# Reading a nanobody interface with a bacterial SH3 domain-containing protein

The starting design was a 122-residue nanobody modelled against an SH3 domain-containing protein from Rhodobacterales, possibly just one domain of it. Nothing was measured experimentally: all structures and binding effects here are computational predictions.

Target sequence: MGSHQVVADWDAAYDDPILLKEGEEFWLTGKTDNWDGYVWVWAKNQAGQEGWIPDNLANSIGSKTYATTDFSALELTCRQGEELHGRAETHGWVLCKNAVGLEGWVPAKNLKRIPNP

Starting nanobody: EVKLVESGGGLVQPGGSLRLSCAASGFKIRLFNMAWYRQTPGKQRDLVADITVDGTTNYGDSVKGRFTISRDNTKNTVYLQMNSLKPEDTAVYYCTASPARYFLGGSGETSWGQGTQVTVSS

In silico complex, binder last:
């Protein structure tokens, strides 16, 4: 992905959002939402964590649902002007790492990609 | 996990006072609109008071002037100060948290506590 500059503050709201490991069984409640033009599905894992996940992370095999990849719903608190390194983007969010090594999602609309020279 | 835990309910005489507390865990209340609702048996839940992320408060007509909602973001706790209590205030009181914006970790829907009983009788 690359460098991004924060153009509007973001605060992570939840302390313990859903974590999924690739291949982990989890459960869908049937809730869906269209946020900023993207489809999210509500998920619950065995530990009781819940959260929105991108719709393409759910792999249904028979009557069971498995995670297609590792996913953390953890958000990254950040302030306008901060430079972040993005390594993934999906469904309108960028997975960012800050200067001290903390990693989490930031809405793409709160970021401006810093172009390569 | 998101949790809201109400406390401070009990039995009180008419004209008395109670202070309800709502301790939140798993999320930061400063990013949420917080409210108190109440419900008597057989009736719908009624809004008692709410407080927005910017601190604006709103009250139901029957409690205006008697009840005060407040929040302490550093303690992650919301309060309802109830003065001049009347028998009509007898109900189960629920604390709620509603997102002011979209979050990955939240449902986008209002979260509810388990409730605390307030009984006002002579």
């Amino acid at each position: 992905m690359g460098s991004h500059q924060v153009v509007a503050d973001w605060d992570a709201a939840y302390d313990d959002p859903i974590l999924l490991k690739e291949g982990e069984e989890f459960w869908l409640t049937g809730k869906t939402d269209n946020w900023d033009g993207y489809v999210w599905v509500w998920a619950k894992n065995q530990a009781g964590q819940e959260g929105w996940i991108p719709d393409n992370l759910a792999n249904s095999i028979g009557s069971k649902t498995y995670a297609t990849t590792d996913f953390s719903a953890l958000e990254l608190t950040c302030r306008q002007g901060e430079e972040l390194h993005g390594r993934a983007e999906t469904h309108g969010w960028v997975l960012c790492k800050n200067a001290v090594g903390l990693e989490g999602w930031v809405p793409a609309k709160n970021l401006k990609r810093i172009p390569n020279p | 996990e998101v949790k809201l835990v109400e406390s401070g309910g009990g039995l009180v005489q008419p004209g008395g006072s109670l202070r309800l507390s709502c301790a939140a865990s798993g999320f930061k209340i400063r990013l949420f609109n917080m409210a108190w609702y109440r419900q008597t048996p057989g009736k719908q839940r009624d809004l008692v008071a709410d407080i927005t992320v910017d601190g604006t408060t709103n009250y139901g007509d029957s409690v205006k002037g008697r009840f005060t909602i407040s929040r302490d973001n550093t303690k992650n706790t919301v309060y309802l100060q109830m003065n001049s209590l009347k028998p009509e205030d007898t109900a189960v009181y629920y604390c709620t948290a509603s997102p002011a914006r979209y979050f990955l970790g939240g449902s986008g829907e209002t979260s509810w506590g388990q409730g605390t009983q307030v009984t006002v009788s002579s």

Residues are numbered sequentially along each chain, not by an antibody scheme. The nanobody sat mainly on two of its loops. CDR1 lay along the target loop from Asp11 to Asp15, while CDR3 reached across a tryptophan-rich surface that included the target's Trp35, Trp40, Trp52 and Trp93, with the acidic Glu75 nearby.

## Trial 1: L104H

Binder Leu104, in CDR3, rested against target Trp40, Glu75, Trp93 and Trp105, and its backbone hydrogen-bonded to Trp52 and Glu75. Histidine was predicted to weaken binding greatly. No reliable pose emerged, but a polar ring plausibly suited these tryptophans less well than leucine did.

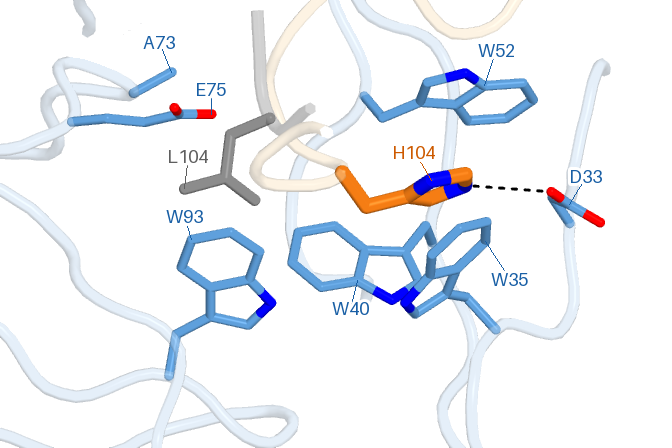
L104H is shown near target Trp40, Trp52, Glu75 and Trp93, with the old side chain gray, the new one orange and target residues blue. These views use one predicted model apiece and draw its polar contacts as dashes; the discussion ignores those that don't recur across predictions.

## Trial 2: Y102F+G105I

In CDR3, Tyr102 lay against target Trp35, Trp52 and Trp93, while Gly105 only grazed the target around Tyr14, Pro17 and Glu50. The variant was predicted to bind far more weakly. It could not be placed with confidence, and the effects of the lost hydroxyl and the added bulk could not be separated.

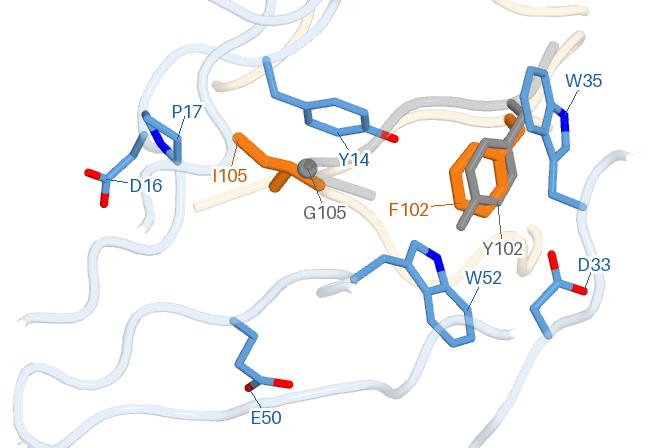
Y102F+G105I is shown with target Tyr14, Pro17, Trp35, Glu50 and Trp52.

## Trial 3: Y102W

This substitution enlarged the binder ring that touched target Trp35, Trp52 and Trp93. It was predicted to strengthen binding, and the variant became the current lead. Trp102 kept those neighbours, reached target Trp40 and hydrogen-bonded to target Asp33, while binder Lys28 gained packing against target Ala13. The broader indole probably covered more of the aromatic surface while supplying a hydrogen-bond donor.

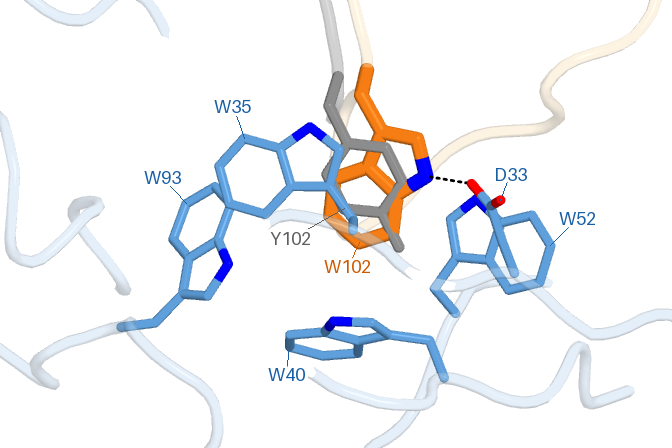
Y102W is shown among target Asp33, Trp35, Trp40, Trp52 and Trp93.

## Trial 4: E109Q

Glu109 in CDR3 formed a salt bridge with target Lys31. Its neutral counterpart, glutamine, was predicted to be deleterious. Gln109 hardly met the lysine, which suggested that the negative charge had held the pair together.

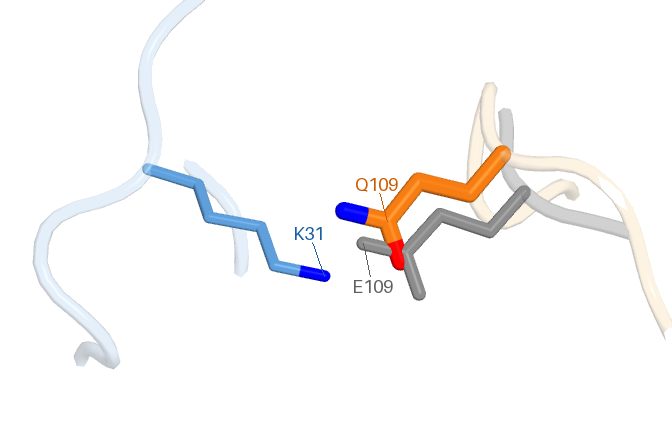
E109Q is shown beside target Lys31.

## Trial 5: F103L

The CDR3 residue Phe103 leaned on target Ala13 and Tyr14. With leucine there, the nanobody was predicted to bind more weakly than the current lead. Leu103 touched the same residues, although binder Lys28 lost its packing against Ala13. A flat ring may have fitted this spot better than a branched chain.

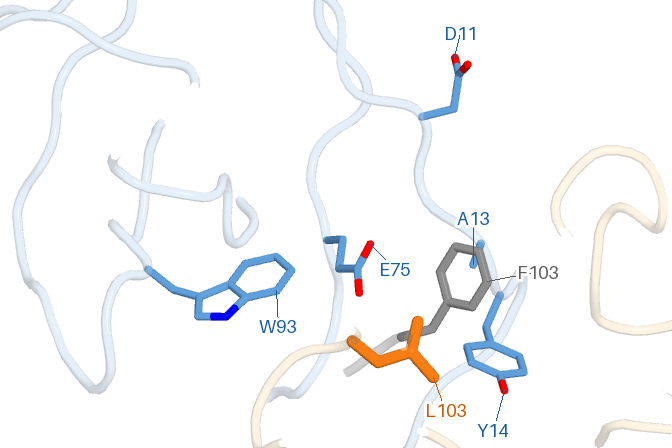
F103L is shown with target Ala13, Tyr14 and Glu75.

## Trial 6: F32W

From CDR1, Phe32 also pressed against target Ala13 and Tyr14. Tryptophan was predicted to weaken binding. It traded that packing for a hydrogen bond to the Ala13 backbone. Elsewhere, binder Glu1 gained a backbone hydrogen bond to target Asp16, and binder Ser107 lost its packing with target Trp42. The larger ring probably could not settle where phenylalanine had.

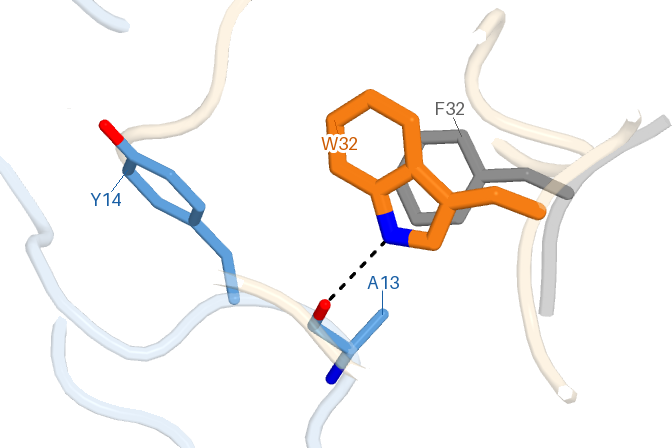
F32W is shown next to target Ala13 and Tyr14.

## Trial 7: K28E

Lys28 in CDR1 made a salt bridge with target Asp15 and met target Ala13 through packing and a backbone hydrogen bond. Reversing its charge was predicted to be deleterious. Glu28 kept the backbone bond but lost the packing and put a negative charge beside Asp15, likely turning attraction into repulsion.

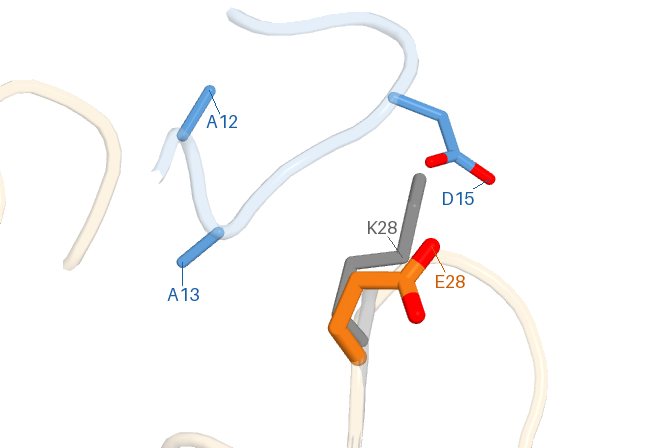
K28E is shown with target Ala12, Ala13 and Asp15.

## Trial 8: F27Y+F103M

Phe27 in CDR1 touched target Tyr14, and Phe103 in CDR3 touched both Tyr14 and Ala13. Together, the substitutions were predicted to weaken binding sharply. There was no dependable pose to inspect. Disturbed packing around Tyr14 was a possible cause, but neither change could be singled out.

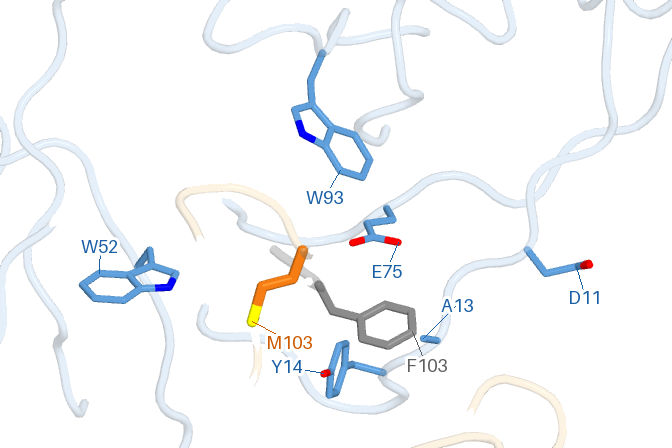
F103M is shown near target Ala13, Tyr14, Trp52 and Glu75.

## Trial 9: F27V

Here binder Phe27 changed alone, exchanging the ring that lay against target Tyr14 for a short, branched side chain. Predicted binding fell far below that of the current lead. The complex could not be modelled reliably, but valine was presumably too small to replace the aromatic contact.

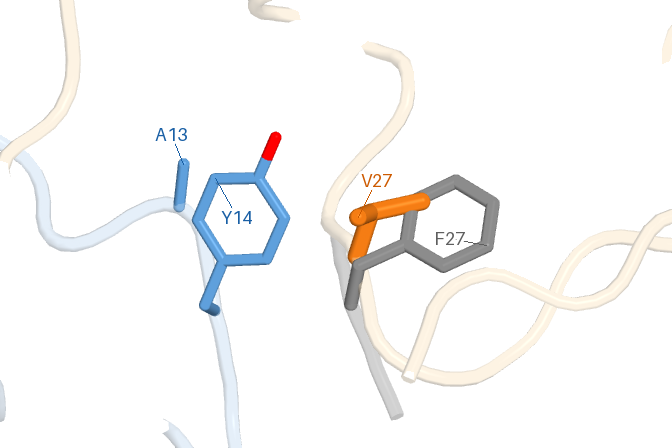
F27V is shown beside target Ala13 and Tyr14.

## Trial 10: G26K

The backbone of Gly26 in CDR1 hydrogen-bonded to that of target Asp15. The lysine variant was predicted to bind more weakly. That bond survived, but no salt bridge formed. Binder Lys28 lost its packing with target Ala13, binder Leu104 lost its backbone bond with target Trp52, and binder Glu1 approached the like-charged target Glu50. Adding a side chain may have subtly unsettled the wider interface.

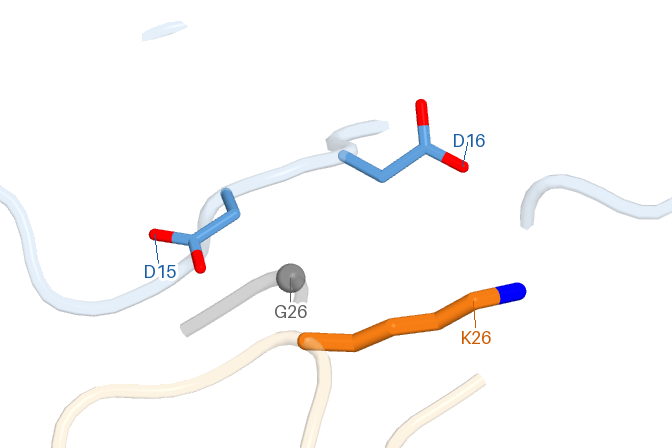
G26K is shown with target Asp15 and Asp16.

## Trial 11: W102V

Binder Trp102 hydrogen-bonded to target Asp33 and nestled among Trp35, Trp40, Trp52 and Trp93. Valine was predicted to be strongly deleterious. No trustworthy pose resulted, though the outcome fitted the idea that this surface needed a broad aromatic partner.

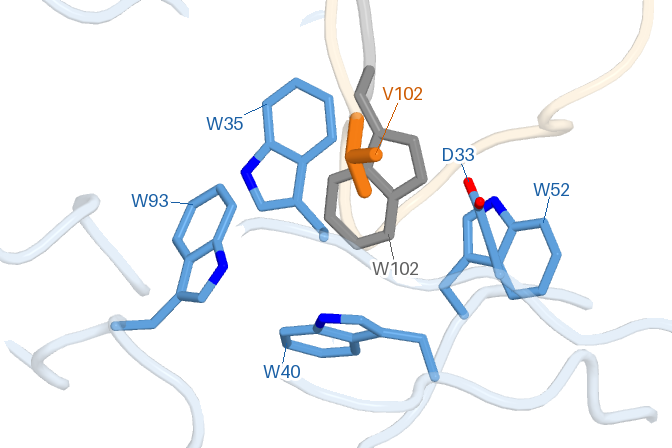
W102V is shown among target Asp33, Trp35, Trp40, Trp52 and Trp93.

## Trial 12: G105F

Binder Gly105 made only glancing contact with the target, including Ala73 and Glu75. Phenylalanine was predicted to weaken binding. The ring found target Phe71, Ala73 and Trp105, but the hydrogen bonds from binder Trp102 to target Asp33 and from binder Leu104 to target Trp52 disappeared, as did the packing of binder Lys28. Making room for it apparently cost more than the new contacts returned.

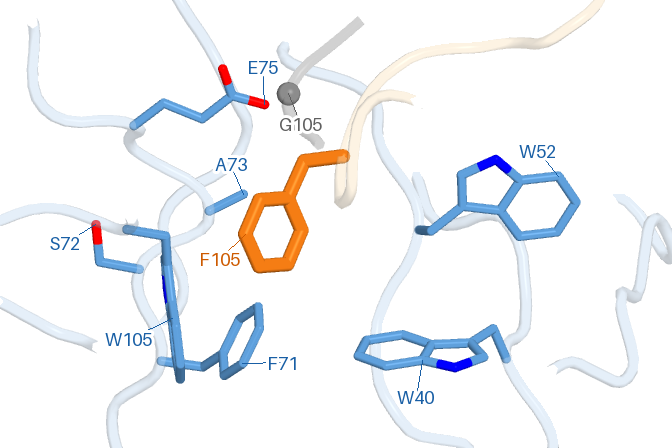
G105F is shown with target Trp52, Phe71, Ala73 and Trp105.

## Trial 13: L104R+E109D

Binder Leu104 sat against target Trp40, Ala73, Glu75, Trp93 and Trp105, while binder Glu109 paired with target Lys31. The combination was predicted to bind more weakly. In a shifted pose, Arg104 formed a salt bridge with Glu75 and touched target Trp35 and Trp93, but lacked leucine's backbone hydrogen bonds. The shorter Asp109 scarcely reached Lys31. Binder Trp102 lost its hold on target Asp33 and Trp40, while framework Val2 picked up target Trp42 and Glu50. The losses probably outweighed the gains, though either substitution could have been responsible.

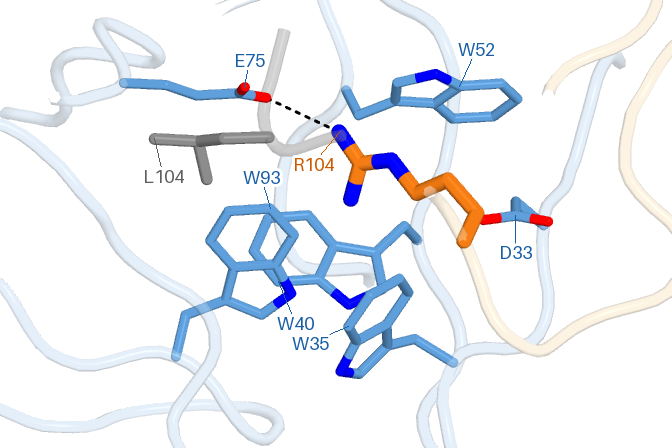
L104R is shown near target Trp35, Glu75 and Trp93, with the old binder laid onto the new pose.

## Trial 14: F103Y

This substitution added a hydroxyl to binder Phe103, the ring against target Ala13 and Tyr14. It was predicted to strengthen binding greatly and joined Y102W in the current lead. Tyr103 retained those contacts and also packed against target Trp10 and Glu75. A ring with a polar tip likely suited this partly aromatic, partly acidic site, although no new hydrogen bond appeared.

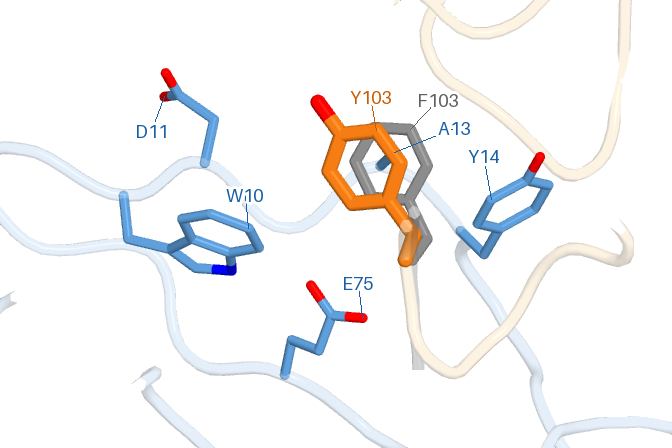
F103Y is shown with target Trp10, Ala13, Tyr14 and Glu75.

## Trial 15: G106D+S111W

In CDR3, the Gly106 backbone hydrogen-bonded to target Trp52, whereas Ser111 had no lasting contact. The pair was predicted to be highly deleterious. The pose moved, and Asp106 lost that bond and only brushed target Asp33. Trp111 met target Lys31 and Trp42, and binder Val2 again reached Trp42 and Glu50. Binder Trp102 lost its contacts with target Asp33 and Trp40, while binder Glu109 drew near Asp33. Crowding and charge repulsion may both have contributed, but neither substitution was tested alone.

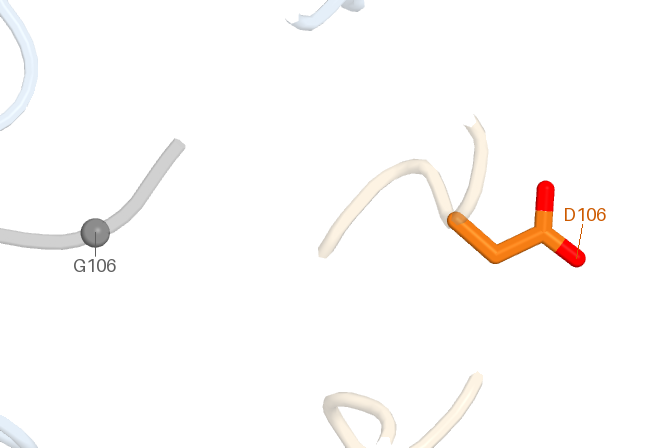
G106D is shown with the old binder laid onto the new pose and no target residue close enough to draw.

## Trial 16: W102F+Y103H

Binder Trp102 touched the target's tryptophan cluster and hydrogen-bonded to Asp33, while binder Tyr103 lay against target Trp10, Ala13, Tyr14 and Glu75. The variant was predicted to bind more tightly and became the current lead. Phe102 kept the tryptophan contacts and packed against Asp33 without a hydrogen bond. His103 kept tyrosine's neighbours and added a hydrogen bond to Glu75. That bond may have helped, but the gain could be assigned only to the pair.

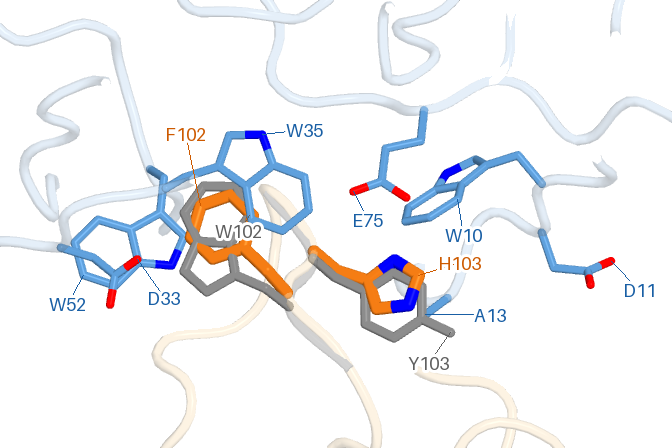
W102F+Y103H is shown with target Trp10, Asp33, Trp35, Trp52 and Glu75.

## The final design and what the target favors

The best design came from trial 16. It differed from the start by Y102F+F103H, had a confidently modelled interface and was predicted to bind far more tightly than the starting nanobody.

Final nanobody: EVKLVESGGGLVQPGGSLRLSCAASGFKIRLFNMAWYRQTPGKQRDLVADITVDGTTNYGDSVKGRFTISRDNTKNTVYLQMNSLKPEDTAVYYCTASPARFHLGGSGETSWGQGTQVTVSS

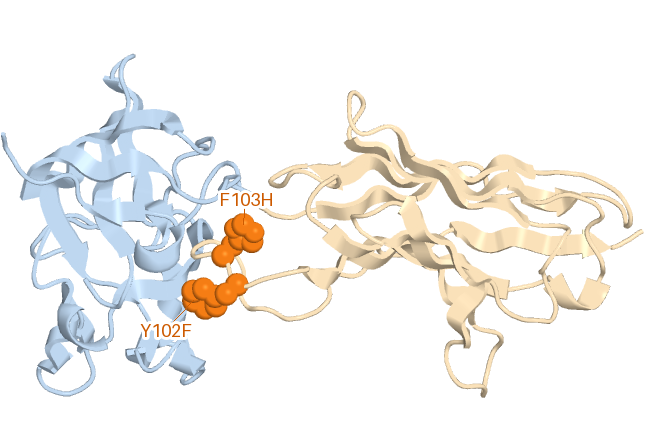
The final complex is shown with the target pale blue, the binder pale orange and the Y102F+F103H side chains as orange spheres.

The predictions favored an interface centred on binder positions 102 to 104. Position 102 did best with an aromatic ring against the target's tryptophans: tryptophan, or phenylalanine when paired with His103. Position 103 preferred a polar ring, tyrosine or histidine, near target Glu75. At 104, leucine with its backbone hydrogen bonds was favored over the polar and charged variants tried.

Around that core, the predictions favored keeping binder Phe27 and Phe32 against target Tyr14, a positive residue at 28 facing target Asp15, and glutamate at 109 facing target Lys31. They argued against swapping interface rings for aliphatic side chains, removing those charges, or replacing the binder's glycines at 26, 105 and, less certainly, 106. New contacts generally failed to improve predicted binding when existing backbone hydrogen bonds were lost along the way.